An antibody against this secreted protein from Lysobacter sp. faces a mixed chemical problem. The site combines β-strands and loops, with aromatic and aliphatic side chains lying among acids, amides and arginines. A binder must cover the greasy parts without stranding polar groups that give up their water.

The structures and effects on binding described here are a model's predictions, presumably reasonable, and none has been measured.

The target sequence is: MTSKLLSALSTAVLGVAALGQSAPAQAGNVSNAQLSCYIDTYAYDYATIGECTGVWTPGTANNPSQAVFQVVGLTAGSYTFYWTDMSTGQVGVCGTNSISCLRSIRVNQFKTVRVTVIDNATGASKTVSATAEFLDGWN

The starting antibody Fv is: VH: EVKLVESGGGLVKPGGSLKLSCTASGIIVSRSRMSWVRQIPEKRLEWVASINIYSITYYPDSVKGRFTISRDNVRNILYLQMSSLRSEDTALYYCARSESMDYWGQGTLVTVSS VL: DIVMTQAAFSNPVTLGTSASISCRSTKSIEELGYDNKLYWYLQKPGQSPQLLIYQNYYRYSGVPDRFSSSGSGTDFTLRISRVEAEDVGVYYCAQGLVDPTTFGGGTKLEIK

Numbering is sequential along each chain. Antibody residues are marked HC (heavy chain) or LC (light chain), and unmarked residues are the target's. Each design is compared with its parent, the best design so far.

HC Y54W/I56L with LC Y34F is far more likely to bind, by the model, and becomes the parent. In CDR-H2, HC Trp54 keeps the tyrosine's hydrogen bond to Ser36 and its packing on Ala47, Gln70 and Val72, while also reaching Cys37, Tyr38 and Val68. HC Leu56 settles against Gln70, and LC Phe34 only grazes the target. The broader indole plausibly covers the strands better, though the three mutations share the credit.

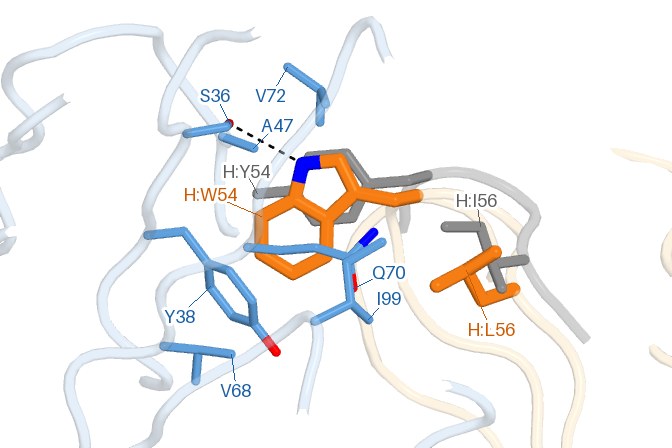
HC Y54W/I56L beside Ser36, Tyr38, Val68 and Gln70, with old side chains gray, new ones orange and target residues blue. These views use one predicted model apiece and draw its polar contacts as dashes; the discussion ignores those that don't recur across predictions.

HC I27T/N52L with LC V98T makes predicted binding far less likely. HC Leu52 rests on Gln70 but cannot replace the asparagine's hydrogen bond to it. HC Thr27 gains a bond to the Tyr42 backbone, and LC Thr98 makes no lasting contact. The pose shifts and HC Trp54 loses Cys37, Tyr38 and Val68, which may explain the cost.

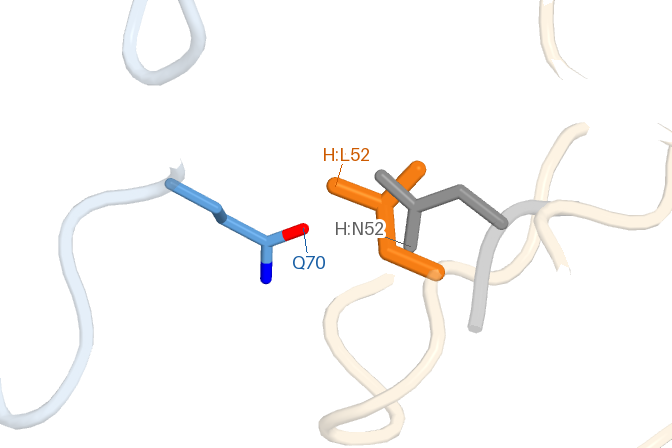
HC N52L next to Gln70.

The model rates LC G33F/Y54W/Y58G/Y60F less likely to bind. At framework position LC 54, tryptophan covers more surface but forfeits the tyrosine's hydrogen bond to the Pro64 backbone. In a shifted pose, LC Gly58 gives up packing on Pro64, LC Phe60 leaves Asn62, and LC Phe33 adds little. The grip on this loop appears to loosen.

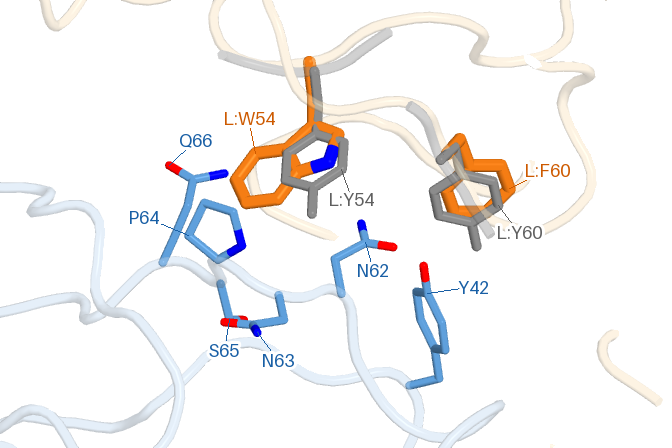
LC Y54W/Y60F near Tyr42, Asn62 and Pro64.

HC L56E/R97H/S100R is far less likely to bind, by the model. Yet HC Glu56 hydrogen-bonds to Gln70, HC His97 preserves the arginine's contacts with Tyr42, and HC Arg100 forms a salt bridge with Asp40. The pose moves, and these contacts do not explain the decline, although burying new charges can cost more than pairing them repays.

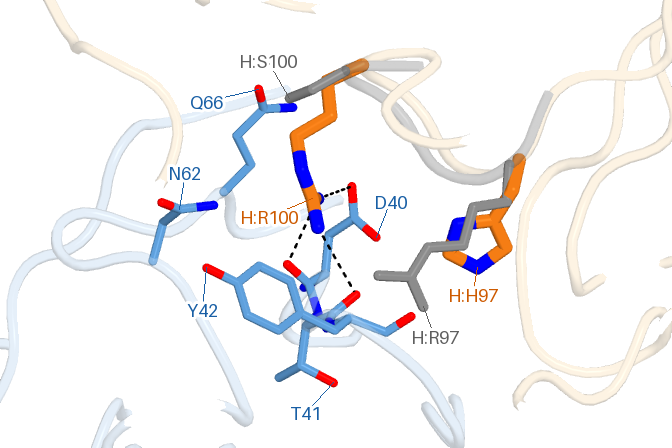
HC R97H/S100R near Asp40, Thr41 and Tyr42.

With HC I28V/R97N and LC G33K/F34I, the modelled chance of binding falls sharply. In the parent, HC Ile28 packs on Tyr44 and HC Arg97 on Tyr42, while the two LC residues scarcely reach the target. Shorter side chains might release both tyrosines, but the model finds no reliable arrangement in which to check.

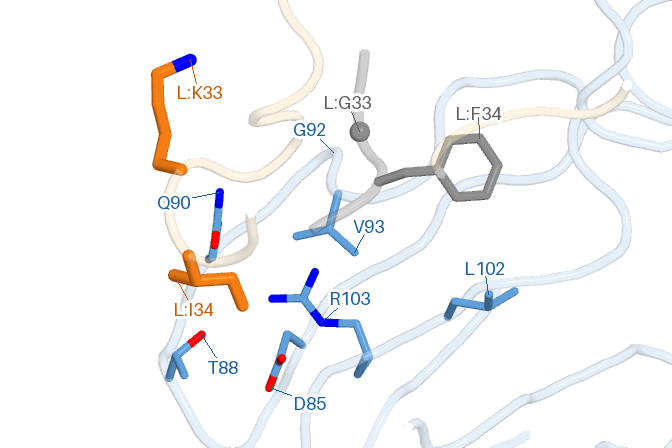
LC G33K/F34I laid onto the parent's pose, near Val93, Leu102 and Arg103.

HC G26A/I53R with LC Q55L also comes out much less likely to bind. The model cannot place it with confidence. HC Gly26 and LC Gln55 make only glancing contacts in the parent, whereas HC Ile53 packs on Tyr38 and Ala47. A long, charged arginine on that nonpolar patch is a reasonable suspect.

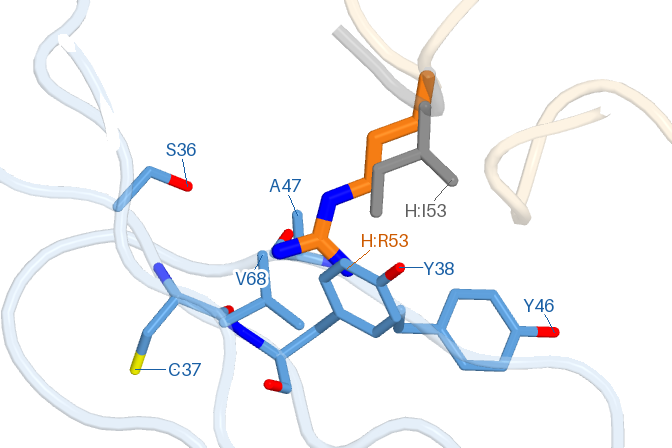
HC I53R laid onto the parent's pose, near Tyr38 and Ala47.

LC L32W/V98P/P100Q is more likely to bind, by the model, and is carried forward. In CDR-L3, LC Pro98 packs on Ser100 and Leu102, where valine had no stable contact. Neither LC Trp32 nor LC Gln100 engages the target, but the pose shifts and CDR-L1 settles onto Val93, Cys94 and Cys101. Proline's compact ring may suit Leu102, though loop shape could matter as much.

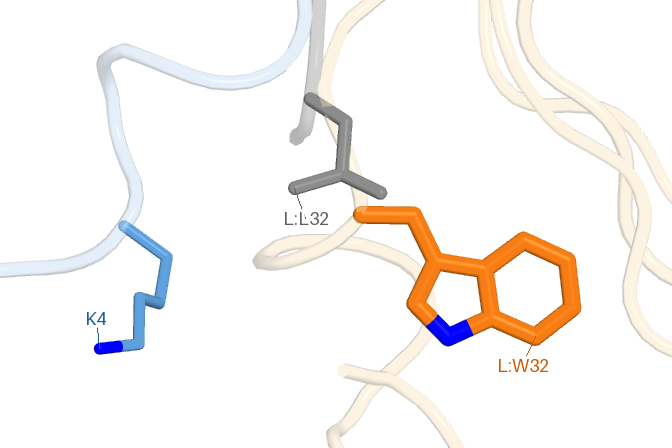
LC L32W with Lys4.

For HC R31Q/R33G with LC Y39R/Y54F, the model judges binding less likely. HC Gln31 trades packing on Tyr46 for Tyr44 and a backbone bond with Asp45, while HC Gly33 and LC Arg39 offer little. LC Phe54 retains its packing but lacks the hydroxyl that bonded to the Pro64 backbone. Both replacements of LC Tyr54 lose that bond, suggesting that it matters.

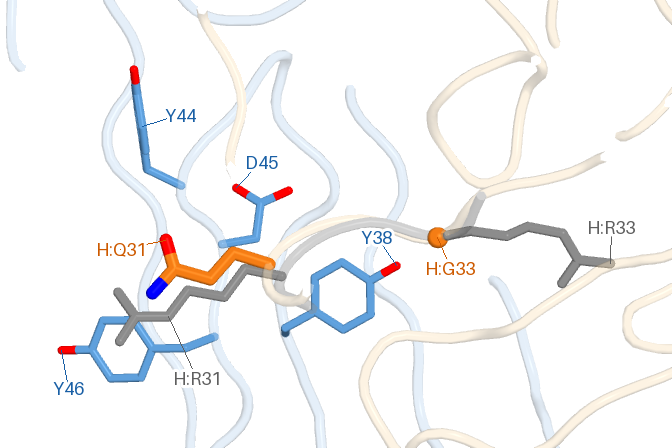
HC R31Q/R33G near Tyr38, Tyr44, Asp45 and Tyr46.

HC I28P/W54F with LC D35E/Y60F leaves the antibody far less likely to bind in the model. No dependable pose emerges. The mutations disturb the parent's contacts with Tyr44, the strands, Leu102 and Asn62, respectively. Phenylalanine at HC 54 is smaller than tryptophan and cannot hydrogen-bond to Ser36, which could contribute.

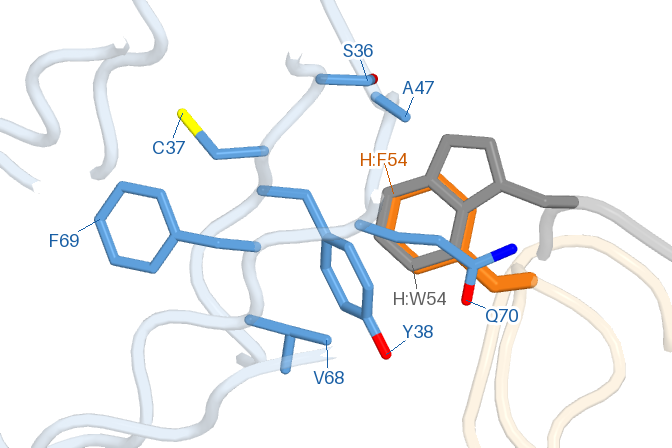
HC W54F near Ser36, Tyr38, Val68 and Gln70.

HC Y58D/E99Y with LC W32L raises the predicted likelihood of binding and becomes the parent. In CDR-H3, HC Glu99 had hydrogen-bonded to Tyr38 and, through its backbone, to Asp40. HC Tyr99 gives up these bonds and packs on Val68 and Leu102. Exchanging an acid beside Asp40 for a ring on aliphatic side chains is a plausible benefit. HC Asp58 and the restored LC Leu32 make no persistent contact.

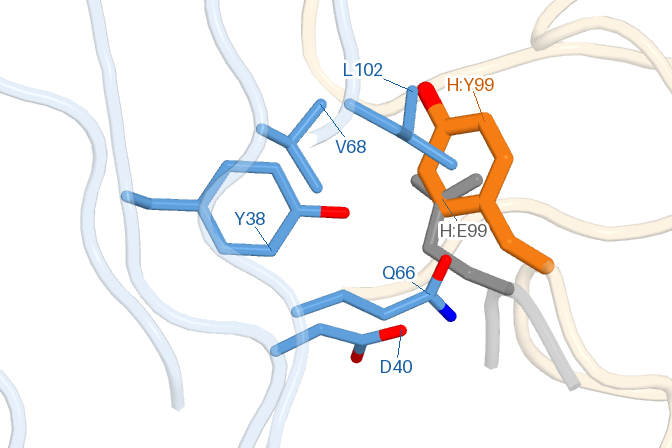
HC E99Y among Tyr38, Asp40, Val68 and Leu102.

HC G26R/I53V/Y99L with LC K37R is about as likely to bind as the parent, by the model, and is set aside. HC Val53 keeps Tyr38 but loses Ala47, and HC Leu99 keeps Leu102 while exchanging Val68 for Gln66. LC Arg37 newly reaches Gln66 and Leu102, and HC Arg26 stays clear. Gains and losses may cancel.

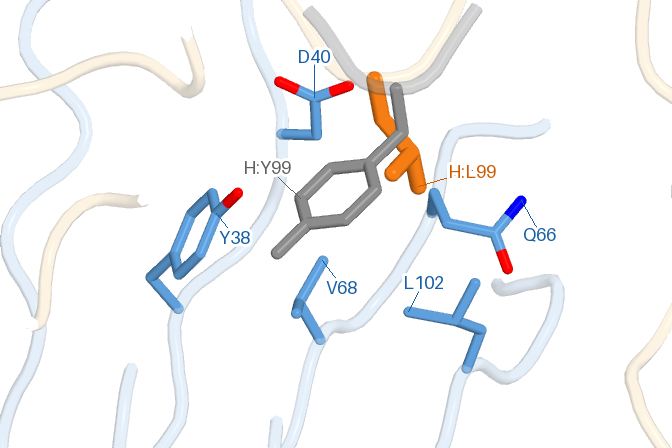
HC Y99L near Asp40, Gln66, Val68 and Leu102.

LC D35E/Y58N/Y60F leaves the modelled chance of binding essentially unchanged, so the parent stays. LC Asp35 lay against Val93, Cys94 and Leu102; the longer glutamate instead forms a salt bridge with Arg103 and bonds to the Ser104 backbone. LC Phe60 preserves its packing, but LC Asn58 loses the hydrogen bond to Arg106, perhaps offsetting the new pairing.

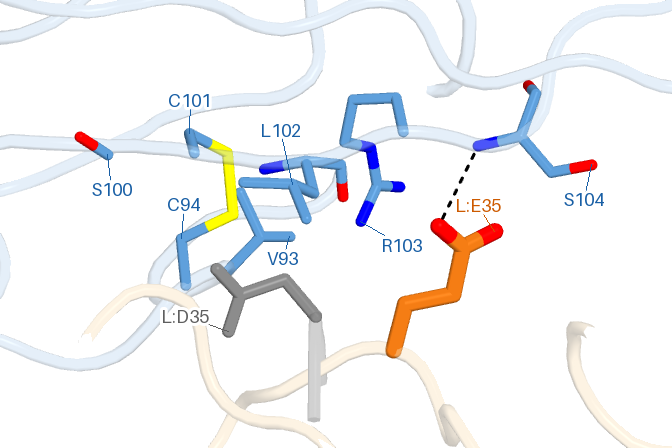
LC D35E near Cys94, Leu102, Arg103 and Ser104.

HC S55G/D58Y with LC D35E is less likely to bind, by the model. The same salt bridge forms, so it cannot guarantee improvement. HC Gly55 makes no regular contact and HC Tyr58 only brushes the target, leaving the cause unclear. Elsewhere, LC Tyr54 loses its bond to the Pro64 backbone.

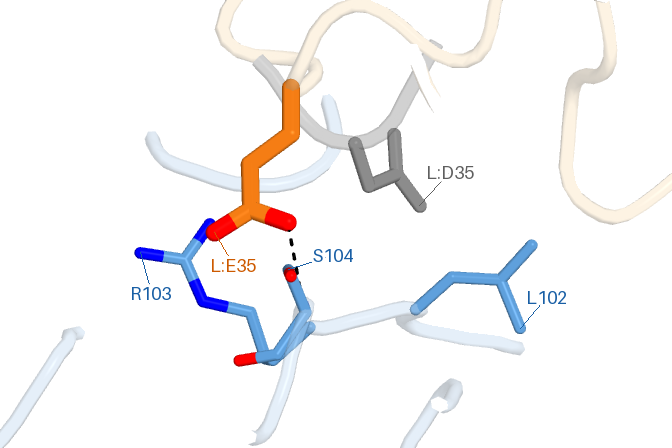
LC D35E near Leu102, Arg103 and Ser104, with the parent laid onto the new pose.

The model finds HC W54Y/S98F/D102W with LC Y58F far less likely to bind. HC Tyr54 keeps the Ser36 bond but loses Cys37 and Val68, again suggesting that ring size counts here. HC Trp102 abandons the aspartate's contact with Tyr42, HC Phe98 merely skims Asp40, and LC Phe58 touches Arg106 without hydrogen-bonding to it.

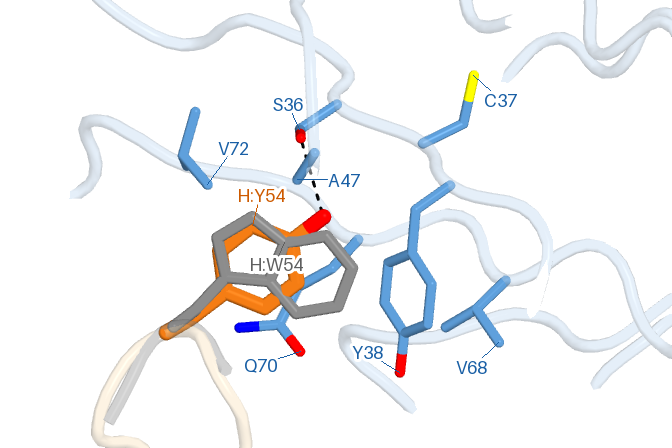
HC W54Y near Ser36, Cys37, Tyr38 and Val68.

HC I53V/S98G with LC D35E/Y60F is more likely to bind, by the model, and replaces the parent. LC Glu35 pairs with Arg103, this time with LC Tyr58 retained. HC Val53 and LC Phe60 keep Tyr38 and Asn62 but release Ala47 and Tyr42. HC Gly98 hardly meets the target, yet HC Arg97 gains a salt bridge with Asp40 and HC Tyr103 packs on Tyr42. Glycine may let CDR-H3 adjust, but its effect is not isolated.

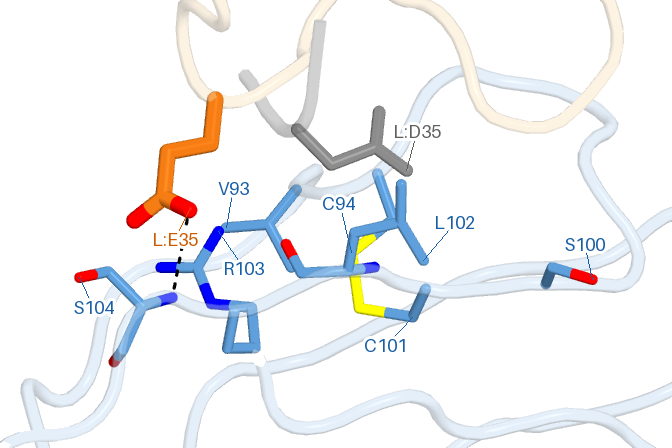
LC D35E near Val93, Cys94, Arg103 and Ser104.

With LC G33V/K37R/Y39K/S61T, predicted binding is about as likely as before, and the parent stands. LC Val33 keeps the glycine's backbone bond with Cys94 but loses that with Gly95. LC Arg37 swaps a bond to Gln66 for packing on Leu102, LC Thr61 gains a bond to Asn62, and LC Lys39 stays out of contact. The exchanges seem to balance.

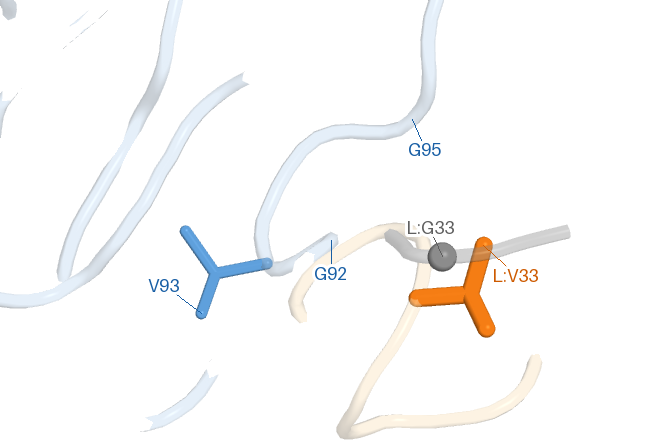
LC G33V near Gly92, Val93 and Gly95.

The best design overall carries HC I53V/Y54W/I56L/Y58D/S98G/E99Y and LC Y34F/D35E/Y60F/V98P/P100Q. By the model, it is far more likely to bind than the starting antibody, and its interface is confidently placed.

Its sequence is: VH: EVKLVESGGGLVKPGGSLKLSCTASGIIVSRSRMSWVRQIPEKRLEWVASINVWSLTDYPDSVKGRFTISRDNVRNILYLQMSSLRSEDTALYYCARGYSMDYWGQGTLVTVSS VL: DIVMTQAAFSNPVTLGTSASISCRSTKSIEELGFENKLYWYLQKPGQSPQLLIYQNYYRFSGVPDRFSSSGSGTDFTLRISRVEAEDVGVYYCAQGLPDQTTFGGGTKLEIK

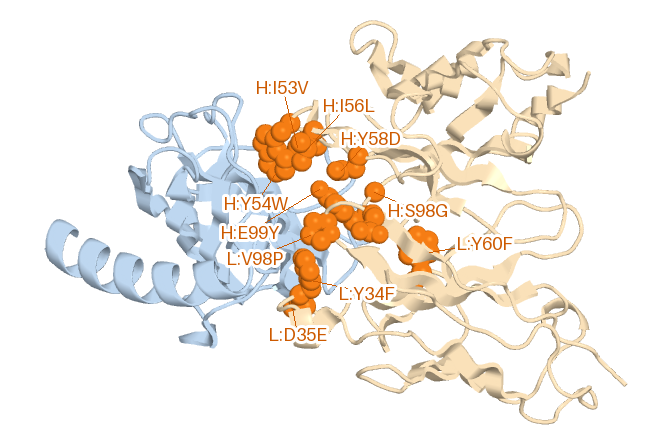
The whole final complex, with the target pale blue, the antibody pale orange and side chains that differ from the start as orange spheres.

Because the mutations come in groups, preferences at single positions remain inferences. The predictions favor nonpolar cover on the strands: tryptophan at HC 54 spanning Ser36 to Val72, a branched aliphatic residue at HC 53 on Tyr38, tyrosine or perhaps leucine at HC 99, and proline at LC 98 on Leu102. HC Ile28 adds packing on Tyr44.

Around this core they favor matched polar partners: HC Asn52 for Gln70, HC Arg97 for Asp40 and Tyr42, LC Tyr54 for the Pro64 backbone, LC Tyr58 for Arg106, and LC Glu35 for Arg103. They weigh against a smaller ring at HC 54, a charge at HC 53, replacing HC Arg97 or LC Tyr54, and counting on a new salt bridge alone to improve a design.